The target is an isochorismatase family protein from an Alphaproteobacteria bacterium.

Target sequence: MYENNVLLIIDVQEKLAPTIEKPEMCLNAIVQLVKGASILDIPVFISEHCREKIGPTVSEIIDSCAIKPSVFAKTSFSCFSDFETNFGKQMSKKAVLVIAGMETHVCVFQSILDFINAGYECMLAVDATASHKSIDQEMAISTLQSVGVKLTTVEALLFYWMRTAQHPKFKNILKLVKDSKKKSIST

Starting binder sequence: QEAEVQKTKAEFNATYRNWLEQRIAGNQKEADETGSGEDRKYYLDKKRELEEMLKRLEEAEAAD

Predicted structure:
Amino acid sequence: MYENNVLLIIDVQEKLAPTIEKPEMCLNAIVQLVKGASILDIPVFISEHCREKIGPTVSEIIDSCAIKPSVFAKTSFSCFSDFETNFGKQMSKKAVLVIAGMETHVCVFQSILDFINAGYECMLAVDATASHKSIDQEMAISTLQSVGVKLTTVEALLFYWMRTAQHPKFKNILKLVKDSKKKSIST
Amino acid sequence: QEAEVQKTKAEFNATYRNWLEQRIAGNQKEADETGSGEDRKYYLDKKRELEEMLKRLEEAEAAD
């Protein structure tokens, strides 16, 4: 079902984001996803791990939200407990958590396992997540798929949310996709 | 510790409520401007979805 989707951005913070493999590509994908969610009225939630040590969420992500998003803190690798404390009672039992962020094999991985075990449906945008090393990322994604996480990409997800080229926001999303391809070619 | 958790949760809920209310109003406005057809249906369906999210938020706040 295309309803009850929420976007969860995990730990895309100033001191962590530069340390992953191909950080500019990953950040651009996350920014595209957040901008698309904003256009399509998909709620965005953002986790921050130890903000005092790792810094705030990268400003480009926050600035891509037309309206201030909800941000929550955590000190565990998994964001599940803190998410449940802040949002658990208000989440639909039919919610679909669309997940992006870093690192794929640590906070993203452990969070998704906890969400699946608690009965959430999860989708992972594989181009909007990364680890320090490709092998850690690849193995984490493979394991998550084996336990029922649906894998997607940012572009596939944006078109999935629209369903049709007759969607009233189609031109807005198409421009977003074209702008992202232009930026990717240039770099 | 519980006082800090309740303050943080209240801030979270206020931010989320603000987003929901703005997008509910925005979709109603788009529906009114569209008049009829598939676009109007999209905006009203999205508004209804957001209203259900707001209802769940209000129920969660009342339970606290």

Every structure and binding effect described here is computed, not measured.

## Mutant 1

Problem: Binder Lys46 hydrogen-bonds to the target's Leu40 backbone and rests against its Asp41, while binder Leu57 touches target Gln90. Is p.Lys46Trp/p.Leu57Gln predicted to bind more tightly than the incumbent, the best design so far?

Solution: No, far less tightly. No reliable binding arrangement emerges, so new contacts cannot be read. Losing a positive charge beside acidic Asp41 may hurt, but either replacement could be responsible.

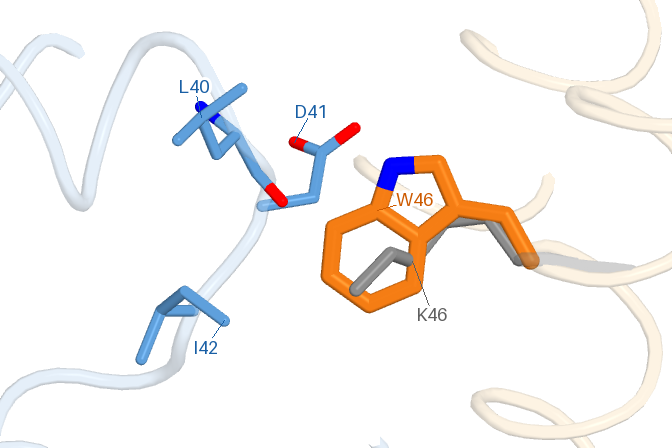
p.Lys46Trp overlaid on the earlier pose near target Leu40 and Asp41, with the old side chain gray, the new orange and target residues blue. Only one of the repeated predictions is pictured each time, with dashes for its possible hydrogen bonds; the text counts only contacts that most of the models share.

## Mutant 2

Problem: Binder Arg23 forms a salt bridge with target Asp41 and touches target Ile67. How does p.Arg23Lys/p.Lys46Ala alter predicted recognition?

Solution: It worsens sharply, leaving the pose uncertain. Both basic neighbours of Asp41 change, one shortened and one neutralised, which plausibly weakens that anchor.

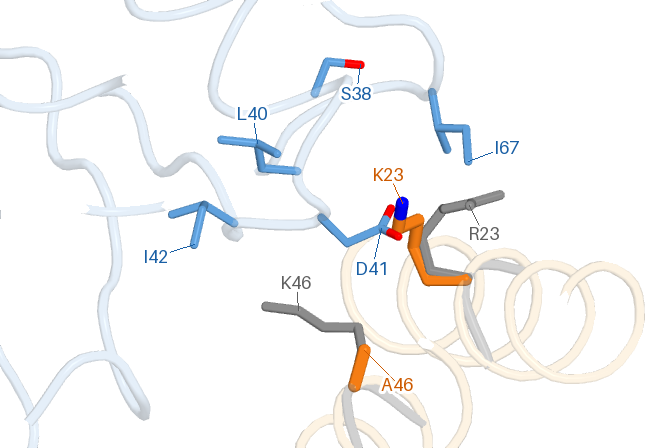
p.Arg23Lys/p.Lys46Ala overlaid on the earlier pose, near target Asp41 and Ile67.

## Mutant 3

Problem: Binder Gln22 lies against target Ile67, and binder Leu57 against target Gln90. Is p.Gln22Met/p.Leu57Ser a predicted gain of affinity?

Solution: No, a large loss, with no dependable placement. Methionine should suit an isoleucine neighbour, so suspicion leans toward small, polar Ser57, though neither is tested alone.

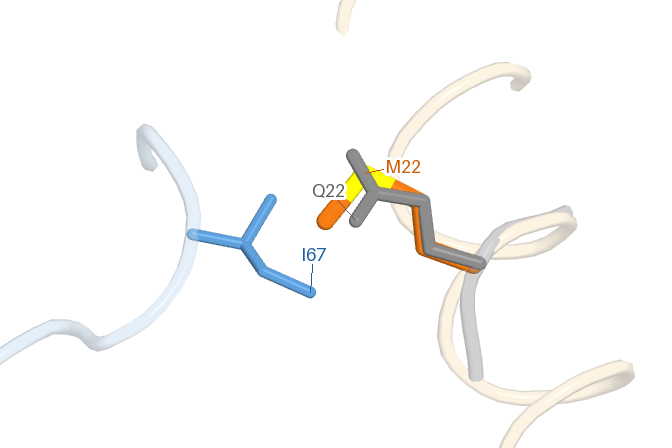
p.Gln22Met overlaid on the earlier pose, beside target Ile67.

## Mutant 4

Problem: Binder Glu49, a turn beyond Lys46 in the second helix, touches target Glu3 and hydrogen-bonds to the target's Asn4 backbone. Should p.Lys46Tyr/p.Glu49Lys bind more tightly in the model?

Solution: No, much less tightly, and its position is unresolved. Lysine near Glu3 looks attractive, but any benefit may be outweighed by disturbing two backbone hydrogen bonds.

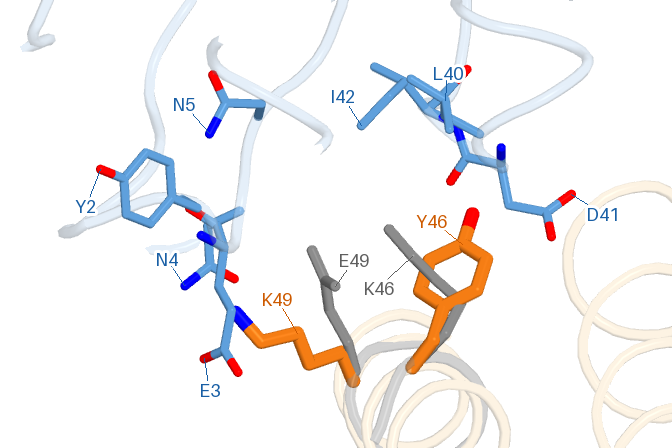
p.Lys46Tyr/p.Glu49Lys overlaid on the earlier pose, near target Glu3, Asn4 and Asp41.

## Mutant 5

Problem: Binder Tyr42 leans on target His167 and Pro168. Binder Arg56 touches target Gln90 and Ser92, hydrogen-bonding to the Gln90 backbone. What does p.Tyr42Phe/p.Arg56Lys do to modelled recognition?

Solution: It deteriorates greatly, with no trustworthy complex. Both replacements are conservative, yet tyrosine's hydroxyl or arginine's broad hydrogen-bonding tip may matter.

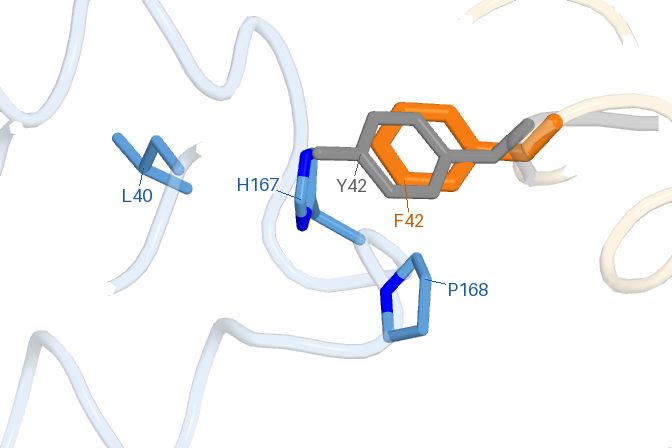
p.Tyr42Phe overlaid on the earlier pose, near target His167 and Pro168.

## Mutant 6

Problem: Binder Phe12 nestles against target Ser70, Val71, Phe72, Asn86 and Phe87, with a backbone hydrogen bond to Ser70. Does p.Phe12Tyr/p.Tyr42Lys raise computed affinity?

Solution: No, it falls steeply, and docking is uncertain. A hydroxyl may fit poorly in that partly hydrophobic patch, or lysine may be a poor substitute for the ring against Pro168.

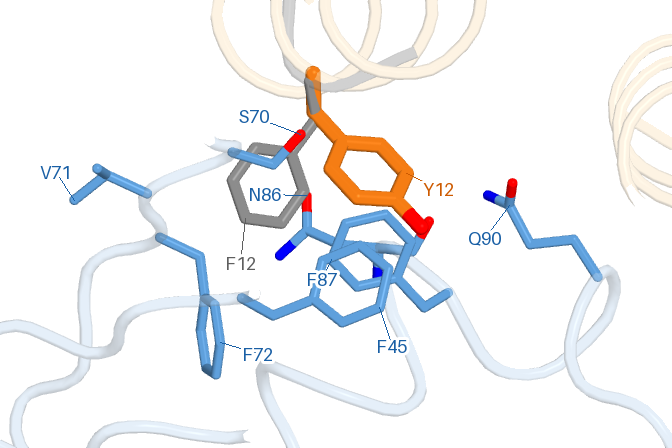
p.Phe12Tyr overlaid on the earlier pose, near target Val71, Phe72 and Phe87.

## Mutant 7

Problem: Binder Tyr42 and Lys46 meet the target loops bearing Pro168 and Asp41, respectively. Is p.Tyr42His/p.Lys46Trp expected to bind more tightly than the incumbent?

Solution: No, far more weakly, without a settled pose. Every mutant lacking Lys46 has fared badly, suggesting that it matters, although each carries a second replacement.

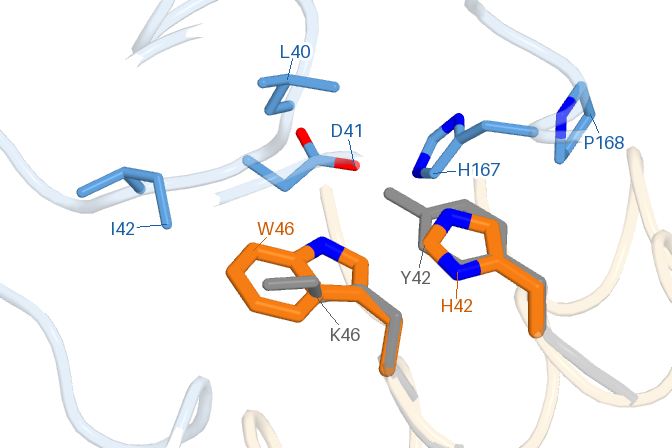
p.Tyr42His/p.Lys46Trp overlaid on the earlier pose, near target Asp41, His167 and Pro168.

## Mutant 8

Problem: Binder Val5 only grazes target Thr85, whereas binder Arg23 pairs with target Asp41. How does p.Val5Leu/p.Arg23Lys affect predicted recognition?

Solution: It becomes much worse, with no credible placement. Since Val5 is peripheral, Lys23 is the likelier cause: it keeps the charge but lacks arginine's reach and forked tip.

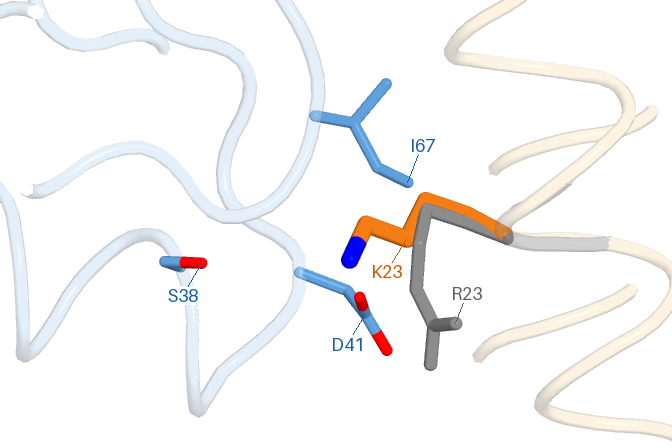
p.Arg23Lys overlaid on the earlier pose, near target Asp41 and Ile67.

## Mutant 9

Problem: Binder Tyr42 sets its ring against target His167 and Pro168. Is p.Tyr42Glu alone predicted to gain affinity?

Solution: No, it loses heavily, and the pose is unreliable. This isolates position 42. Aromatic rings stack well on proline, and a carboxylate probably cannot replace that surface.

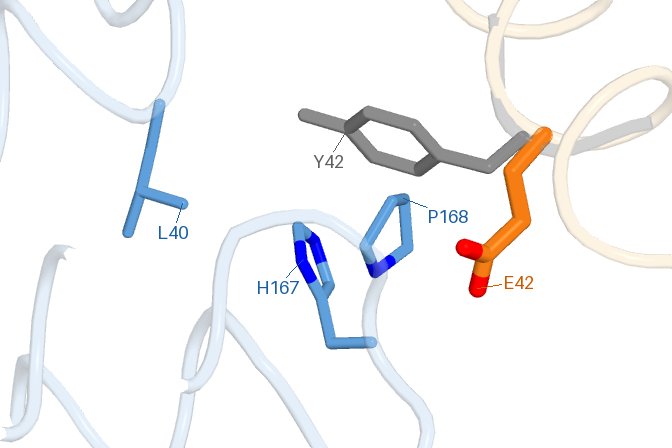
p.Tyr42Glu overlaid on the earlier pose, near target His167 and Pro168.

## Mutant 10

Problem: Binder Trp19 covers target Asp41, Ile42, Pro43 and Ile67, while binder Leu57 meets target Gln90. Does p.Trp19Arg/p.Leu57Tyr tighten modelled binding?

Solution: No, it loosens greatly, leaving the arrangement in doubt. Despite nearby Asp41, this patch is mostly hydrophobic and may reject a charge. Bulkier Tyr57 could also contribute.

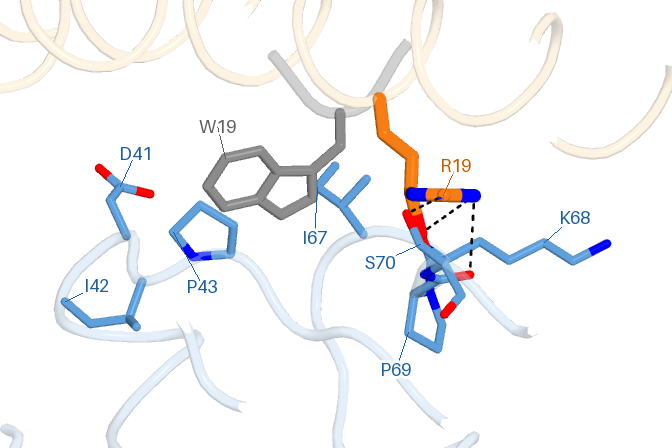
p.Trp19Arg near target Asp41, Ile42, Pro43 and Ile67.

## Mutant 11

Problem: Binder Tyr16, in the first helix, sits against target Phe45, Phe87 and Gln90. How does p.Tyr16Glu change computed recognition?

Solution: It suffers badly, with no convincing complex. Burying a charge beside two phenylalanines probably costs hydration while sacrificing aromatic packing.

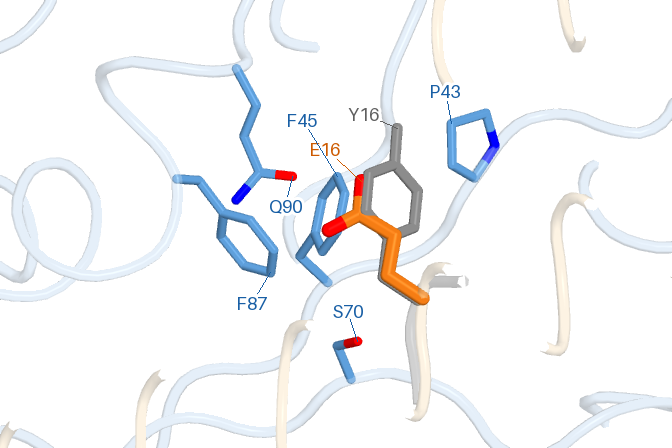
p.Tyr16Glu overlaid on the earlier pose, near target Phe45, Phe87 and Gln90.

## Mutant 12

Problem: Binder Asn13 hydrogen-bonds to target Gln90, which binder Tyr16 also touches. Is p.Asn13Val/p.Tyr16Met a predicted gain of affinity?

Solution: No, affinity drops far, and placement is unclear. Hydrophobicity alone seems insufficient: valine's side chain cannot hydrogen-bond, and methionine has no ring. Their effects cannot be separated.

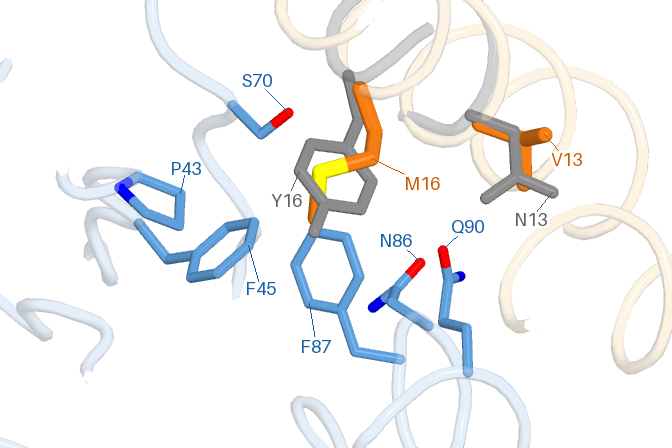
p.Asn13Val/p.Tyr16Met overlaid on the earlier pose, near target Phe45, Phe87 and Gln90.

## Mutant 13

Problem: Binder Asn27 and Glu49 hydrogen-bond to target Asp41 and the target's Asn4 backbone, respectively. Is p.Asn27Ala/p.Glu49His expected to hold the target more tightly?

Solution: No, much less tightly, with no firm pose. Alanine cannot keep the first bond and histidine may miss the second; either loss could explain it.

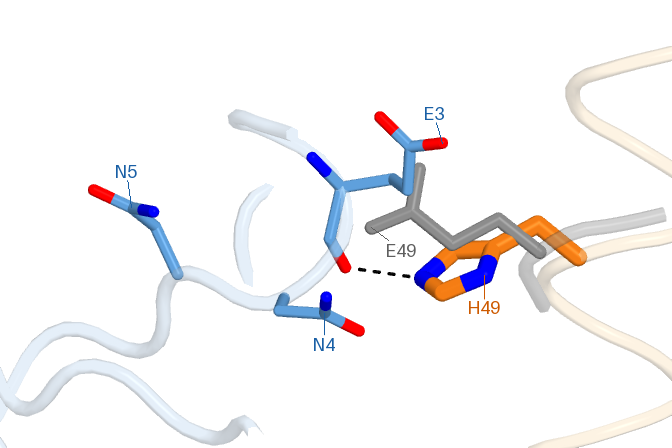
p.Glu49His near target Glu3, Asn4 and Asn5.

## Mutant 14

Problem: Binder Lys9 hydrogen-bonds to the target's Thr85 backbone, close to the like charge of target Lys89. Binder Asp39 touches target Pro168. How does p.Lys9Arg/p.Asp39His alter predicted recognition?

Solution: It improves, and this mutant becomes the incumbent. His39 keeps the Pro168 contact and adds a hydrogen bond to the target's Gln166 backbone. Arg9 loses the Thr85 bond and remains near Lys89. That points toward His39 as the helpful replacement, without proving it.

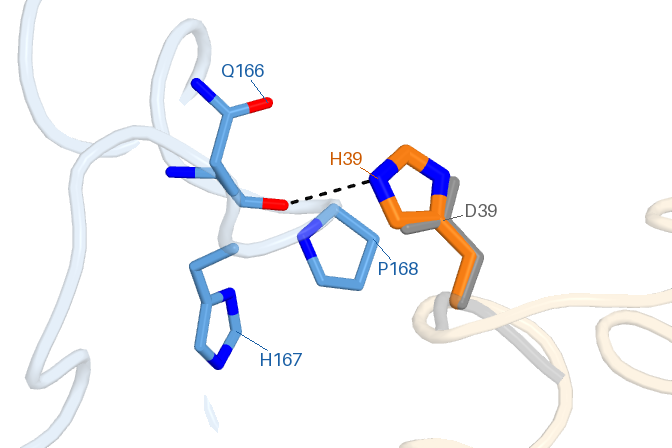
p.Asp39His near target Gln166, His167 and Pro168.

## Mutant 15

Problem: Binder Trp19 spans target Asp41, Ile42, Pro43 and Ile67. Does p.Trp19Phe, added to the new incumbent, raise computed affinity?

Solution: Yes, and it is carried forward. Phe19 gives up Ile42 but keeps the other partners, and binder Tyr16 now reaches target Pro43. A smaller ring, still hydrophobic, may let the helix settle more snugly.

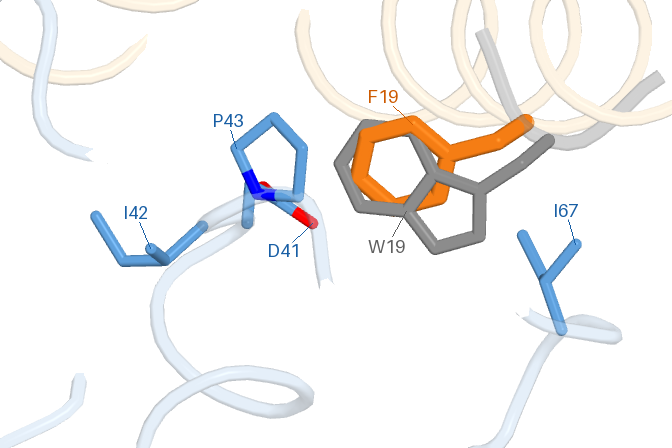
p.Trp19Phe near target Asp41, Ile42, Pro43 and Ile67.

## Mutant 16

Problem: Binder Asn27 hydrogen-bonds to target Asp41, and binder Tyr42 rests on target His167 and Pro168. Should p.Asn27Pro/p.Tyr42Phe bind more tightly than the incumbent in the model?

Solution: No, far less tightly, with no dependable pose, so it is dropped. Proline removes the hydrogen bond and may distort the first helix. Phe42 also featured in mutant 5, so it remains a suspect.

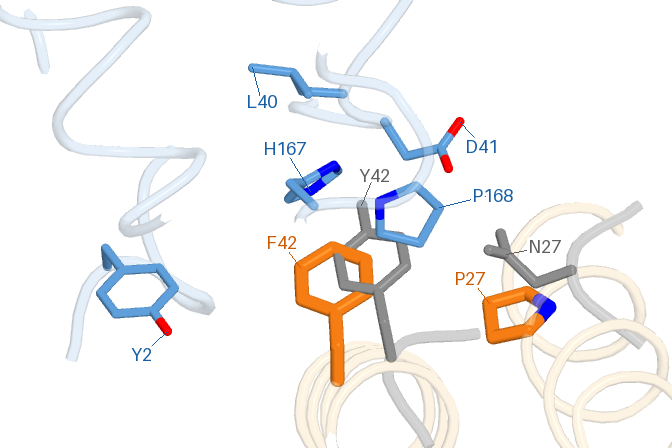
p.Asn27Pro/p.Tyr42Phe overlaid on the earlier pose, near target Asp41, His167 and Pro168.

## Mutant 17

Problem: In the incumbent, binder Phe12 contacts target Val71, Phe72, Asn86 and Phe87, and binder Thr15 touches target Lys68. What does p.Phe12Ile/p.Thr15Pro do to predicted recognition?

Solution: It improves, and both replacements are kept. Ile12 retains only Asn86 and Phe87, while Pro15 just brushes target Lys68, Pro69 and Ser70. Binder Arg9 and Asn13 gain hydrogen bonds to the target's Asn86 backbone, and Arg9 another to target Gln90, which binder Tyr16 no longer touches. The first helix may have reseated, trading packing for hydrogen bonds, but neither replacement can be credited alone.

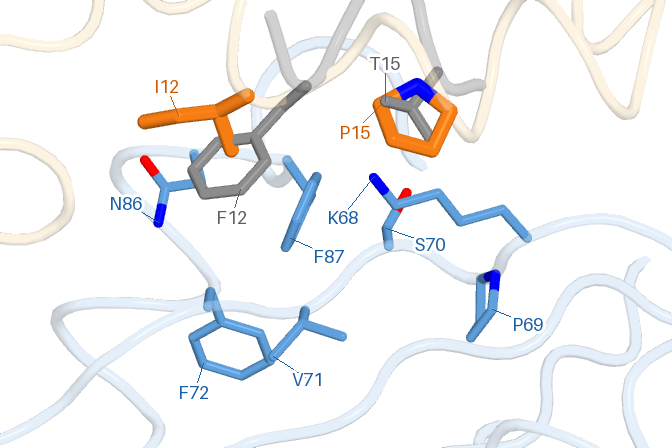
p.Phe12Ile/p.Thr15Pro near target Lys68, Ser70, Phe72, Asn86 and Phe87.

## What the target wants

The best design is mutant 17, carrying p.Lys9Arg/p.Phe12Ile/p.Thr15Pro/p.Trp19Phe/p.Asp39His. It is predicted to bind far better than the starting binder, with a confidently modelled interface.

Final binder sequence: QEAEVQKTRAEINAPYRNFLEQRIAGNQKEADETGSGEHRKYYLDKKRELEEMLKRLEEAEAAD

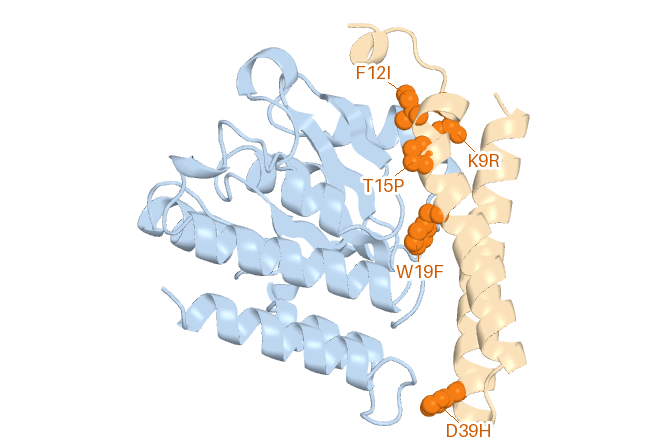
The final complex, with the target pale blue, the binder pale orange and side chains that differ from the start as orange spheres.

The predictions favor a hydrophobic stripe along the binder's first helix: Ile12 against target Phe87, aromatic Tyr16 against target Pro43 and Phe45, and phenylalanine rather than tryptophan at 19, against target Pro43 and Ile67. On the second helix they favor Tyr42 against target His167 and Pro168, with His39 alongside.

Around this packing, they favor precise polar partners. Binder Arg23, Asn27 and Lys46 surround target Asp41; binder Arg9 and Asn13 bond to target Asn86 and Gln90; and binder Glu49 and Arg56 bond to target Asn4, with Arg56 and Leu57 also meeting Gln90. Support for these residues comes from modelled contacts and paired replacements, so their individual worth is less certain.

The clearest thing to avoid is glutamate at binder position 16 or 42. The predictions also caution against a charge at 19, stripping away the partners of target Asp41, and assuming that lysine can stand in for arginine.